# Shaping a minibinder against a glutathione-specific gamma-glutamylcyclotransferase

The target is a glutathione-specific gamma-glutamylcyclotransferase from Rhodobacterales, and the sequence used here may represent just one domain of the protein.

Target sequence: MWVFGYGSLMWNPGFAFTEKKIAKLSDYHRSFCMRSIHHRGTVADPGLVLALDALDGASCDGLAYQVAGAQADQVLGYLRERELISSAYVEAVLPITLRDGQSVQAVTYVMDVGHPQYCGHLTLDEQAGIIATAIGGRGPNDEYLHNTAAHLHELGIADGDLDWLSHRVRKLV

The binding site is built mostly from loops, which mix hydrophobic side chains with histidines, serines, arginines and exposed backbone. Facing it is a helical minibinder of 81 residues.

Starting binder sequence: RSVVEQVADLLTPEDRAWHLELAQEFADATDPSDDEPYALYHILLSELAADPDATPELKPLLRQAIEEAKAEHERRKRAAQ

Predicted starting complex, target first:
């Protein structure tokens, strides 16, 4: 069984795995498409947090974790508790491409576009303006952006949108 | 006791204040075409449920609150058809 991580699963998987490889998910992008009114913003000044958002022709680089068959049910139970409790995500099994060109089916968690948190219509400029100023209970939204971009860089994973946003927000602050 | 009140009992004073305000604004919503009172309350509950510091006692109440708010919102929209 394969699991695809695009965010916190990449640095805190929380489950045992036999392999870890960089992989590409087609037709999704890592996007600030979720409103935050508690962790990274307030009711009066909402912030933004990341999800996998469907977008034809886009792609998302992340980590593929291989889980032994004997552990698959336990790991799925853990992931469902971790990722589905808020109801903002949907479990999907999607093809991902490993660096050697091999395609595998992976479990991942994608944005529920019907969820009230979803705001997938924002341009990168609009996202930058929000991220530059929003502050929530977990700290400033721009710190969330910059920390995530730094983590991706440390893993050798490119994300052009997050790199652009990180540079843009530093100029606004 | 309502799920709104049970959740309130387990929250910090700051989180409780926002929870009760948004729950009340959702309860008082009169325009079935305006989704914003529901959206704000649902978002707050969702973020509280996703918080790693949420206690084992709080999480099931937050899930119940989300389901009750969703059911009530859908009922209001259906009644307005």
């Amino acid at each position: 069984m394969w699991v695809f991580g695009y965010g916190s699963l990449m640095w805190n998987p929380g489950f045992a795995f036999t392999e870890k490889k960089i992989a590409k998910l087609s037709d999704y992008h890592r996007s600030f498409c979720m409103r935050s009114i508690h962790h990274r913003g307030t009711v009066a000044d909402p912030g933004l947090v990341l999800a996998l958002d469907a977008l034809d022709g886009a792609s998302c680089d992340g980590l593929a974790y291989q889980v032994a068959g004997a552990q698959a049910d336990q790991v799925l139970g853990y992931l469902r508790e971790r990722e589905l409790i808020s109801s903002a995500y949907v479990e999907a099994v999607l093809p991902i491409t490993l660096r050697d060109g091999q395609s595998v089916q992976a479990v991942t968690y994608v944005m529920d576009v019907g969820h009230p948190q979803y705001c997938g219509h924002l341009t990168l400029d609009e996202q930058a303006g929000i991220i530059a100023t929003a502050i929530g209970g977990r700290g400033p939204n721009d710190e969330y952006l910059h920390n995530t971009a730094a983590h991706l860089h440390e893993l050798g994973i490119a994300d052009g949108d997050l790199d652009w946003l990180s540079h843009r927000v530093r100029k606004l602050v | 006791r309502s799920v709104v009140e049970q959740v309130a009992d387990l929250l910090t004073p700051e989180d409780r204040a926002w929870h009760l305000e948004l729950a009340q604004e959702f309860a008082d919503a009169t325009d079935p075409s305006d989704d914003e009172p529901y959206a704000l309350y649902h978002i707050l509950l969702s973020e509280l449920a996703a918080d790693p510091d949420a206690t084992p006692e709080l999480k099931p109440l937050l899930r119940q609150a989300i389901e009750e708010a969703k059911a009530e919102h859908e009922r209001r929209k259906r009644a307005a058809q």

Helix 3 of the binder supplies most of the starting interface. Its E47 hydrogen-bonds to the target loop running from S36 to H39, while its H42, I43 and S46 lie against a neighboring surface that includes target S86, S87, H115, P116 and Q117. Beyond this helix, binder D51 and D53 form salt bridges with target R138. Helix 2 reaches target V43, and helix 4 rests on target I85.

All structures and binding outcomes described here are predictions, with no experimental measurements behind them. Each candidate is made from the running best and compared with it.

## Helix 3 and its neighbor, helix 2

The first candidate carries L44G in helix 3, and the predicted effect is positive. Binder L44 lies against target H38, whereas glycine, which has no side chain, only grazes target I37. The surrounding contacts shift: binder D15 gains a hydrogen bond to target H38, and binder W18 moves from target V43 onto I37 and H38. Binder L22 also leaves V43, and the salt bridge between binder E36 and target R35 disappears.

Glycine usually costs a helix some stability, but here removing the leucine seems to give helix 2 access to the target loop. L44G is carried forward.

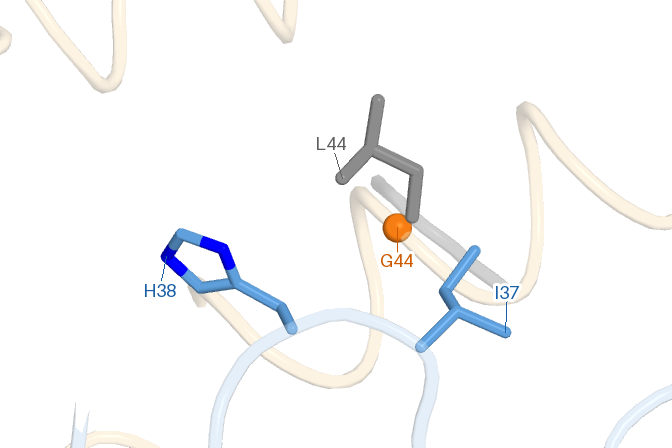
Binder change L44G beside target I37 and H38, with the old side chain in gray, the new residue in orange and target residues in blue. Here and below, any dashes link polar atoms that lie close in one sampled model; the description keeps to bonds found in a majority of the models.

H42F, also in helix 3, leaves computed binding about the same. The binder histidine hydrogen-bonds to target S87 and H115 and rests against H115 and P116. Phenylalanine covers the same residues without the hydrogen bonds, and binder I66 loses its contact with target S86. Nonpolar packing may roughly repay the lost polar interactions. The running best keeps H42.

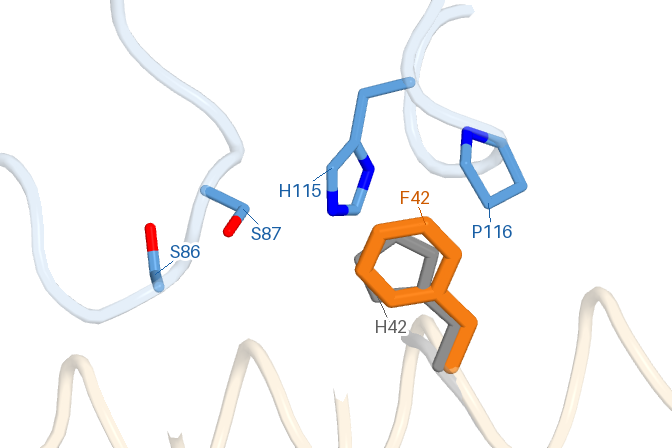
H42F on the binder, shown with target S86, S87, H115 and P116.

With A50I in the same helix, computed binding goes down. The alanine only brushes target S86, while isoleucine reaches target H39. Other contacts appear, including the salt bridge from binder E36 to target R35, but binder D15 loses its hydrogen bond to target H38 and binder A49 leaves target S86. The larger side chain may nudge the binder into a less favorable seat, so a new contact need not be a net benefit. A50 stays.

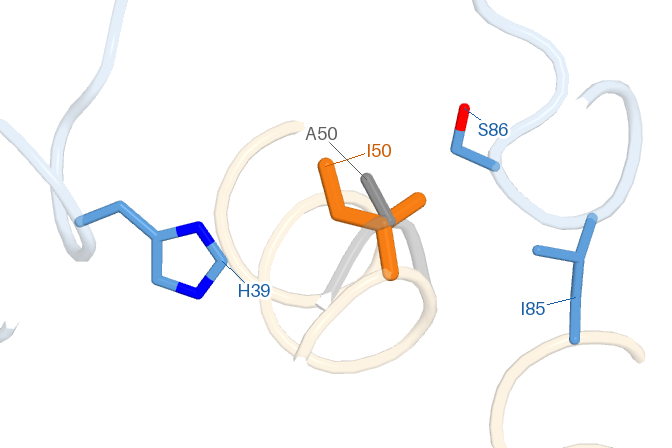
Binder change A50I near target H39, I85 and S86.

W18Q, in helix 2, is predicted to be tolerated, with no clear gain. Tryptophan lies on target I37 and H38. Glutamine hydrogen-bonds to H38 and the backbone of I37, and also touches target V43. Elsewhere, binder L22 and L48 pick up packing contacts, while binder D51 loses its hydrogen bond to target H39. Polar groups must give up water to bond across an interface, which may explain the even trade. The change is not kept.

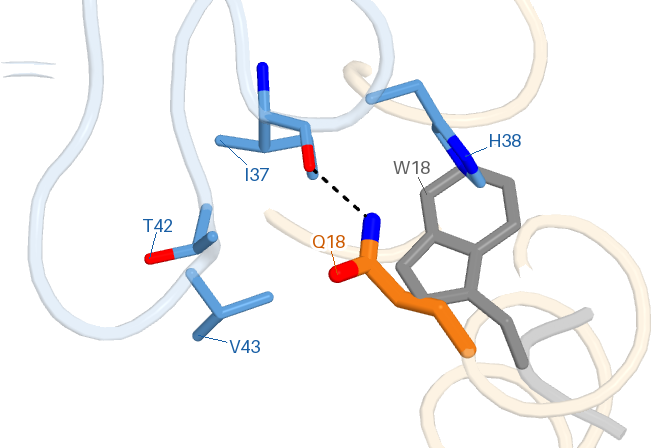
W18Q on the binder, with target I37, H38, T42 and V43.

## The polar center of helix 3

S46H is predicted to be severely damaging. Binder S46 sits against target S86 and hydrogen-bonds both to its backbone and to target H115. With histidine there, the binder cannot be placed reliably on the target, so there are no new contacts to inspect. A reasonable inference is that a ring does not fit the space that accommodates serine's small hydroxyl group. S46 is retained.

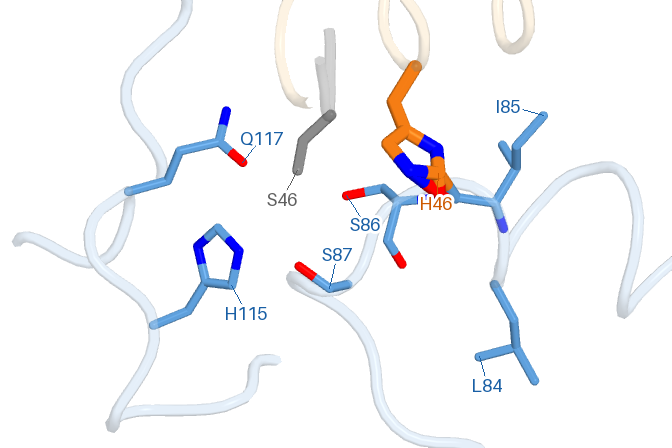
The site of binder change S46H, with target residues including I85, S86, S87, H115 and Q117.

At the next position, E47A brings a large predicted loss. The binder glutamate hydrogen-bonds to target S36 and to the backbone of I37, H38 and H39. A carboxylate suits such a loop because it can accept hydrogen bonds from successive backbone NH groups. Alanine offers nothing comparable, and the candidate has no dependable bound arrangement. This suggests that E47, which stays, acts as an anchor.

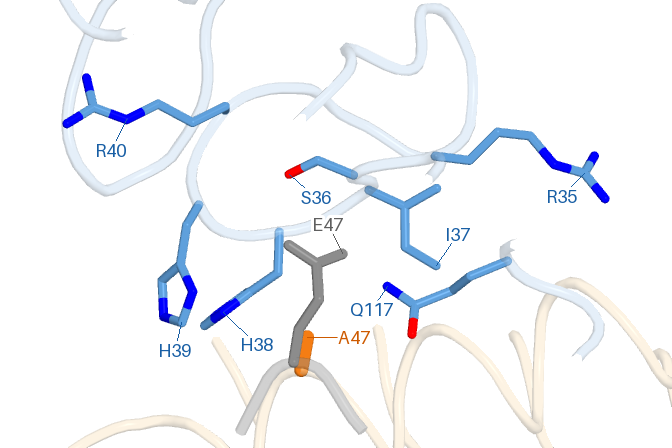
The site of binder change E47A, with the target stretch from R35 to R40 and target Q117.

## Around target I37, H38 and V43

W18L in helix 2 is predicted to stabilize the complex. Leucine keeps the tryptophan's contacts with target I37 and H38 and adds V43. Binder D15 and L48 now pack against target H38, and binder E47 against target H39, although binder D51 loses its hydrogen bond to H39. A compact hydrophobic side chain appears to fit this patch better than the broad indole ring. The running best now carries L44G and W18L.

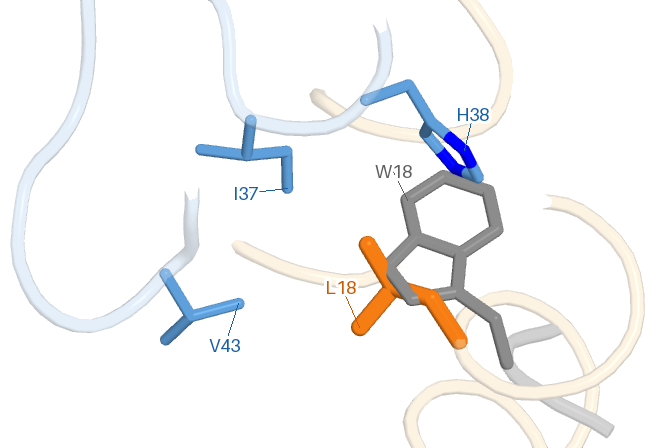
Binder change W18L beside target I37, H38 and V43.

The next candidate combines L18F in helix 2 with A49V in helix 3, and the predicted effect is negative. Phenylalanine touches target I37 and H38 but, unlike leucine, misses V43. Valine meets the same target residues as alanine, I85 and S86. Binder D51 regains its hydrogen bond to target H39, but binder H42 loses its bonds to target S87 and H115, and binder S46 its bond to the target S86 backbone. Added bulk may displace helix 3, though neither change can be blamed alone. Both are dropped.

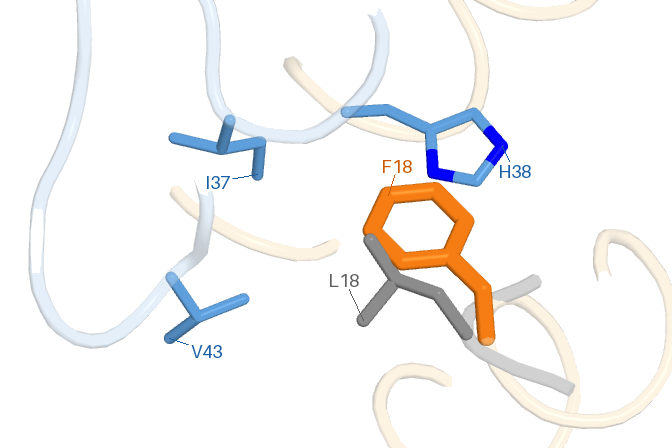
L18F on the binder, shown with target I37, H38 and V43.

Computed binding falls sharply with E47Y in helix 3. The glutamate's hydrogen bonds to the target loop from S36 to H39 depend on a compact, charged group, and the tyrosine variant yields no trustworthy model of the complex. Since a small side chain and a large aromatic one both fare badly, the loop probably needs the carboxylate itself. E47 remains.

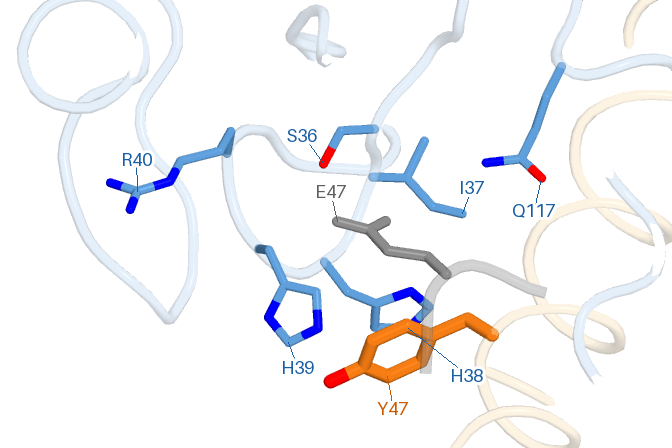
The site of binder change E47Y, with target S36, I37, H38, H39, R40 and Q117.

Together, L18T in helix 2 and K59R in helix 4 make little predicted difference. Of the leucine's partners, threonine keeps only target H38. Where the lysine rests on target I85, arginine merely skims E81, R82 and I85. Binder L22 replaces binder L40 against target V43, and binder D53 loses its salt bridge to target R138. The contacts do not explain why these losses cost so little, and one change could be masking the other. Neither is kept.

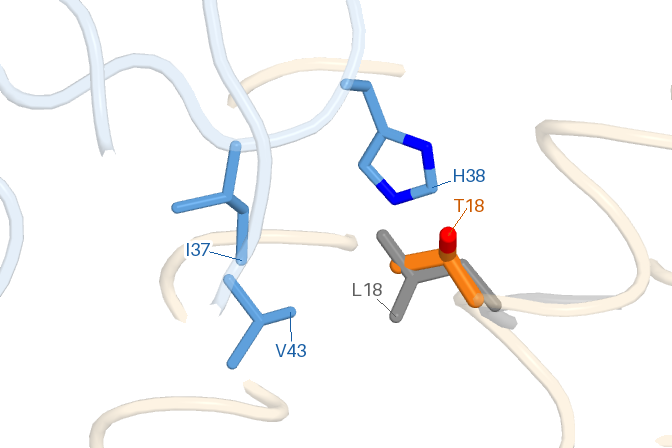
Binder change L18T near target I37, H38 and V43.

## Along the target surface from E81 to S87

K70S, in helix 4, is predicted to be neutral. The binder lysine makes only glancing contact with target S87, and serine has no consistent contact with the target. There seems to be little to lose at this edge of the present interface. The running best keeps K70.

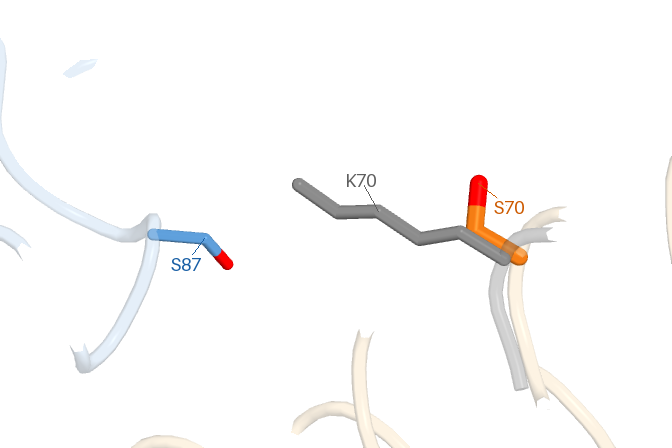
K70S on the binder, shown with target S87.

Pairing R1Q at the binder's N terminus with H42F in helix 3 gives a predicted gain. Position 1 has no lasting contact with the target as either residue. Phenylalanine again exchanges the histidine's hydrogen bonds for packing against target S87, H115 and P116, and this time binder K70 gains a hydrogen bond to target S87.

H42F alone is neutral in the earlier design that still has W18. The gain could therefore come from an indirect effect of R1Q, from F42 working differently alongside L18, or from the combination. Both changes join the running best.

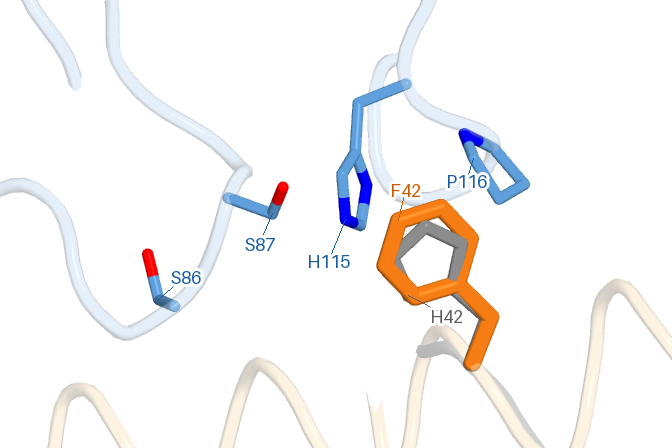
Binder change H42F among target S86, S87, H115 and P116.

K59E in helix 4 is predicted to destabilize the complex strongly. The binder lysine lies on target I85, and with glutamate no reliable binding mode emerges. Reversing the charge may cause repulsion from nearby target E81, or upset the binder's own structure, while the shorter side chain offers I85 less nonpolar surface. These inferences agree with the tolerance of arginine in the earlier pair. K59 stays.

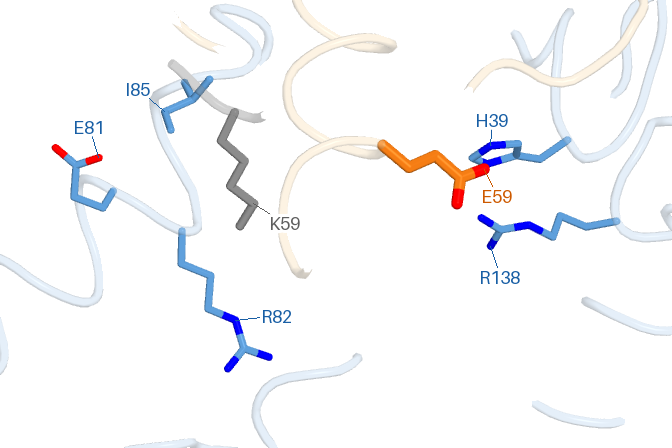
Binder change K59E, with the variant laid onto the earlier design's pose, beside target H39, E81, R82, I85 and R138.

A candidate with G44F and S46T, both in helix 3, shows a large predicted loss. Threonine preserves the serine's hydrogen bonds to target H115 and the S86 backbone, and adds packing against H115. Phenylalanine settles on target H38, which glycine hardly reaches. Binder L40 gains target I37, but binder D15 no longer packs against H38, and binder L18 loses both I37 and H38.

The pattern suggests that bulk at position 44 shuts helix 2 out, as leucine seems to do in the starting design. A cost from threonine's extra methyl group cannot be excluded, and neither change is adopted.

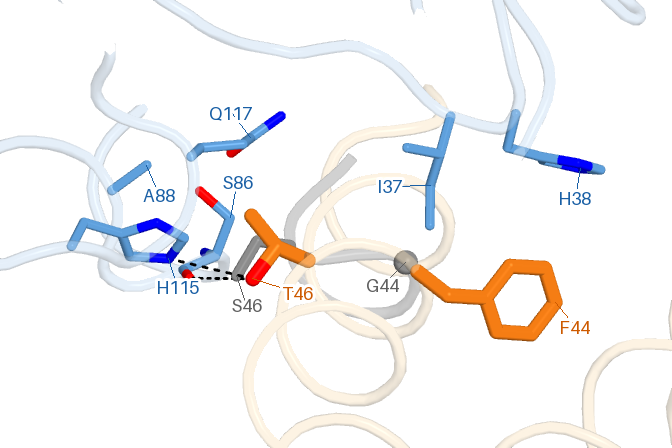
Binder changes G44F and S46T, with target I37, H38, S86, A88, H115 and Q117.

For S46D in helix 3 with K70E in helix 4, the predicted effect is strongly negative. Aspartate still hydrogen-bonds to target H115, but trades the serine's bond to the S86 backbone for bonds to target S87. Glutamate loses the lysine's bond to S87 and finds no steady partner. Farther away, binder D15 stops packing against target H38, and binder L18 leaves target I37 and V43. Burying a charge at position 46 may be costly and may tilt the binder, although K70E could also contribute. S46 and K70 are retained.

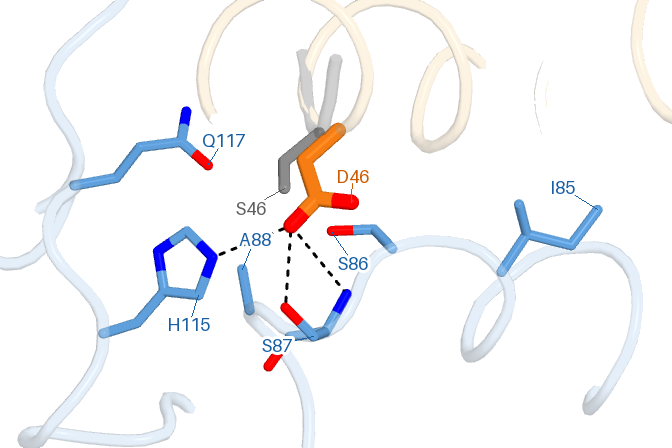
S46D on the binder, shown with target I85, S86, S87, A88, H115 and Q117.

## Helix 3 and the loop that follows it

D51S, in the loop after helix 3, is predicted to be tolerated. The aspartate rests on target H39 and forms a salt bridge with target R138, whereas serine only brushes H39. Binder D15 gains a hydrogen bond to H39 as binder E47 stops packing against it. The lost salt bridge may matter little because binder D53 also pairs with R138. The running best is unchanged.

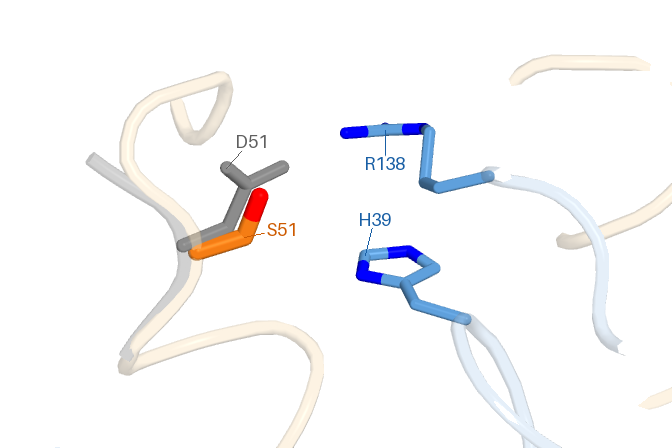
Binder change D51S beside target H39 and R138.

Computed binding goes down when F42L and L48Y are made together in helix 3. Leucine keeps the phenylalanine's contacts with target H115 and P116 but not S87, and tyrosine takes over the contact with target H38. Binder L40 gains target I37 and binder D51 bonds to target H39, yet binder L18 loses target I37, H38 and V43. The tyrosine may crowd helix 2 away from the loop, but its effect cannot be separated from that of F42L. Neither change is carried forward.

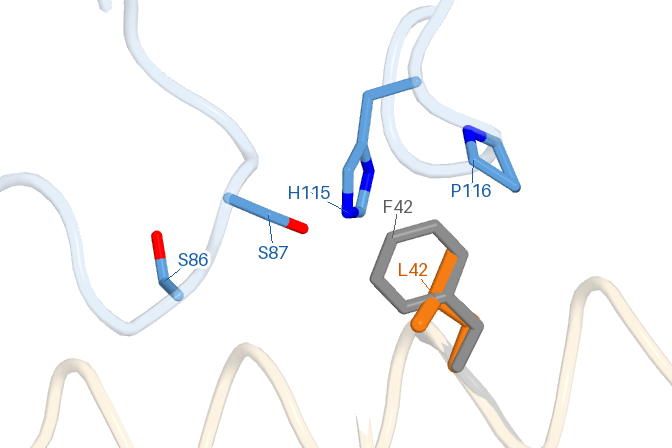
F42L on the binder, shown with target S86, S87, H115 and P116.

## The interface as a whole

The best design overall carries R1Q, W18L, H42F and L44G. It shows a large predicted gain over the starting design, and its interface is modelled with confidence.

Final binder sequence: QSVVEQVADLLTPEDRALHLELAQEFADATDPSDDEPYALYFIGLSELAADPDATPELKPLLRQAIEEAKAEHERRKRAAQ

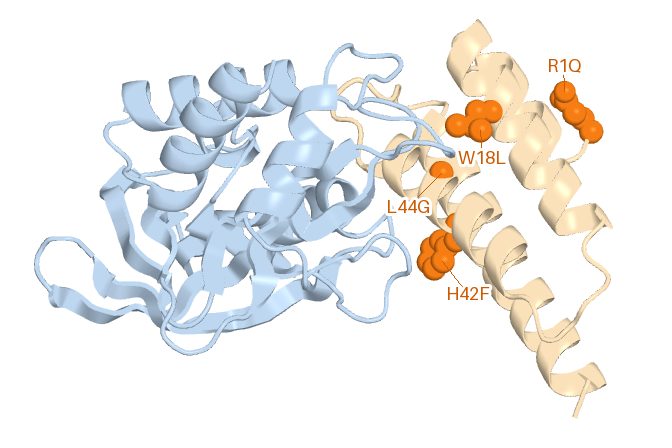
The whole final complex, with the target in pale blue, the binder in pale orange and the side chains that differ from the start as orange spheres.

The predictions favor a binder built around a precise polar center on helix 3. Binder position 47 calls for glutamate, which engages target S36 and the backbone from I37 to H39. Position 46 favors a small, uncharged serine between target S86 and H115. Every candidate that alters either residue brings a large predicted loss, although S46T and S46D appear only alongside other changes.

Around this center, fit seems to count for more than size. Glycine at binder position 44 and leucine at 18 go with close contact between helix 2 and target I37, H38 and V43. Binder position 42 accepts histidine or phenylalanine against target S87, H115 and P116, and position 59 favors a long, positively charged side chain beside target I85. Binder D51 and K70 are more forgiving, each accepting serine in the design where it is tried.

The predictions argue against an acid at binder position 59 and against isoleucine at 50. With less certainty, they also argue against bulk at 44 or 48 that could keep helix 2 from the target loop, since a contact gained in one place can cost more useful contacts elsewhere.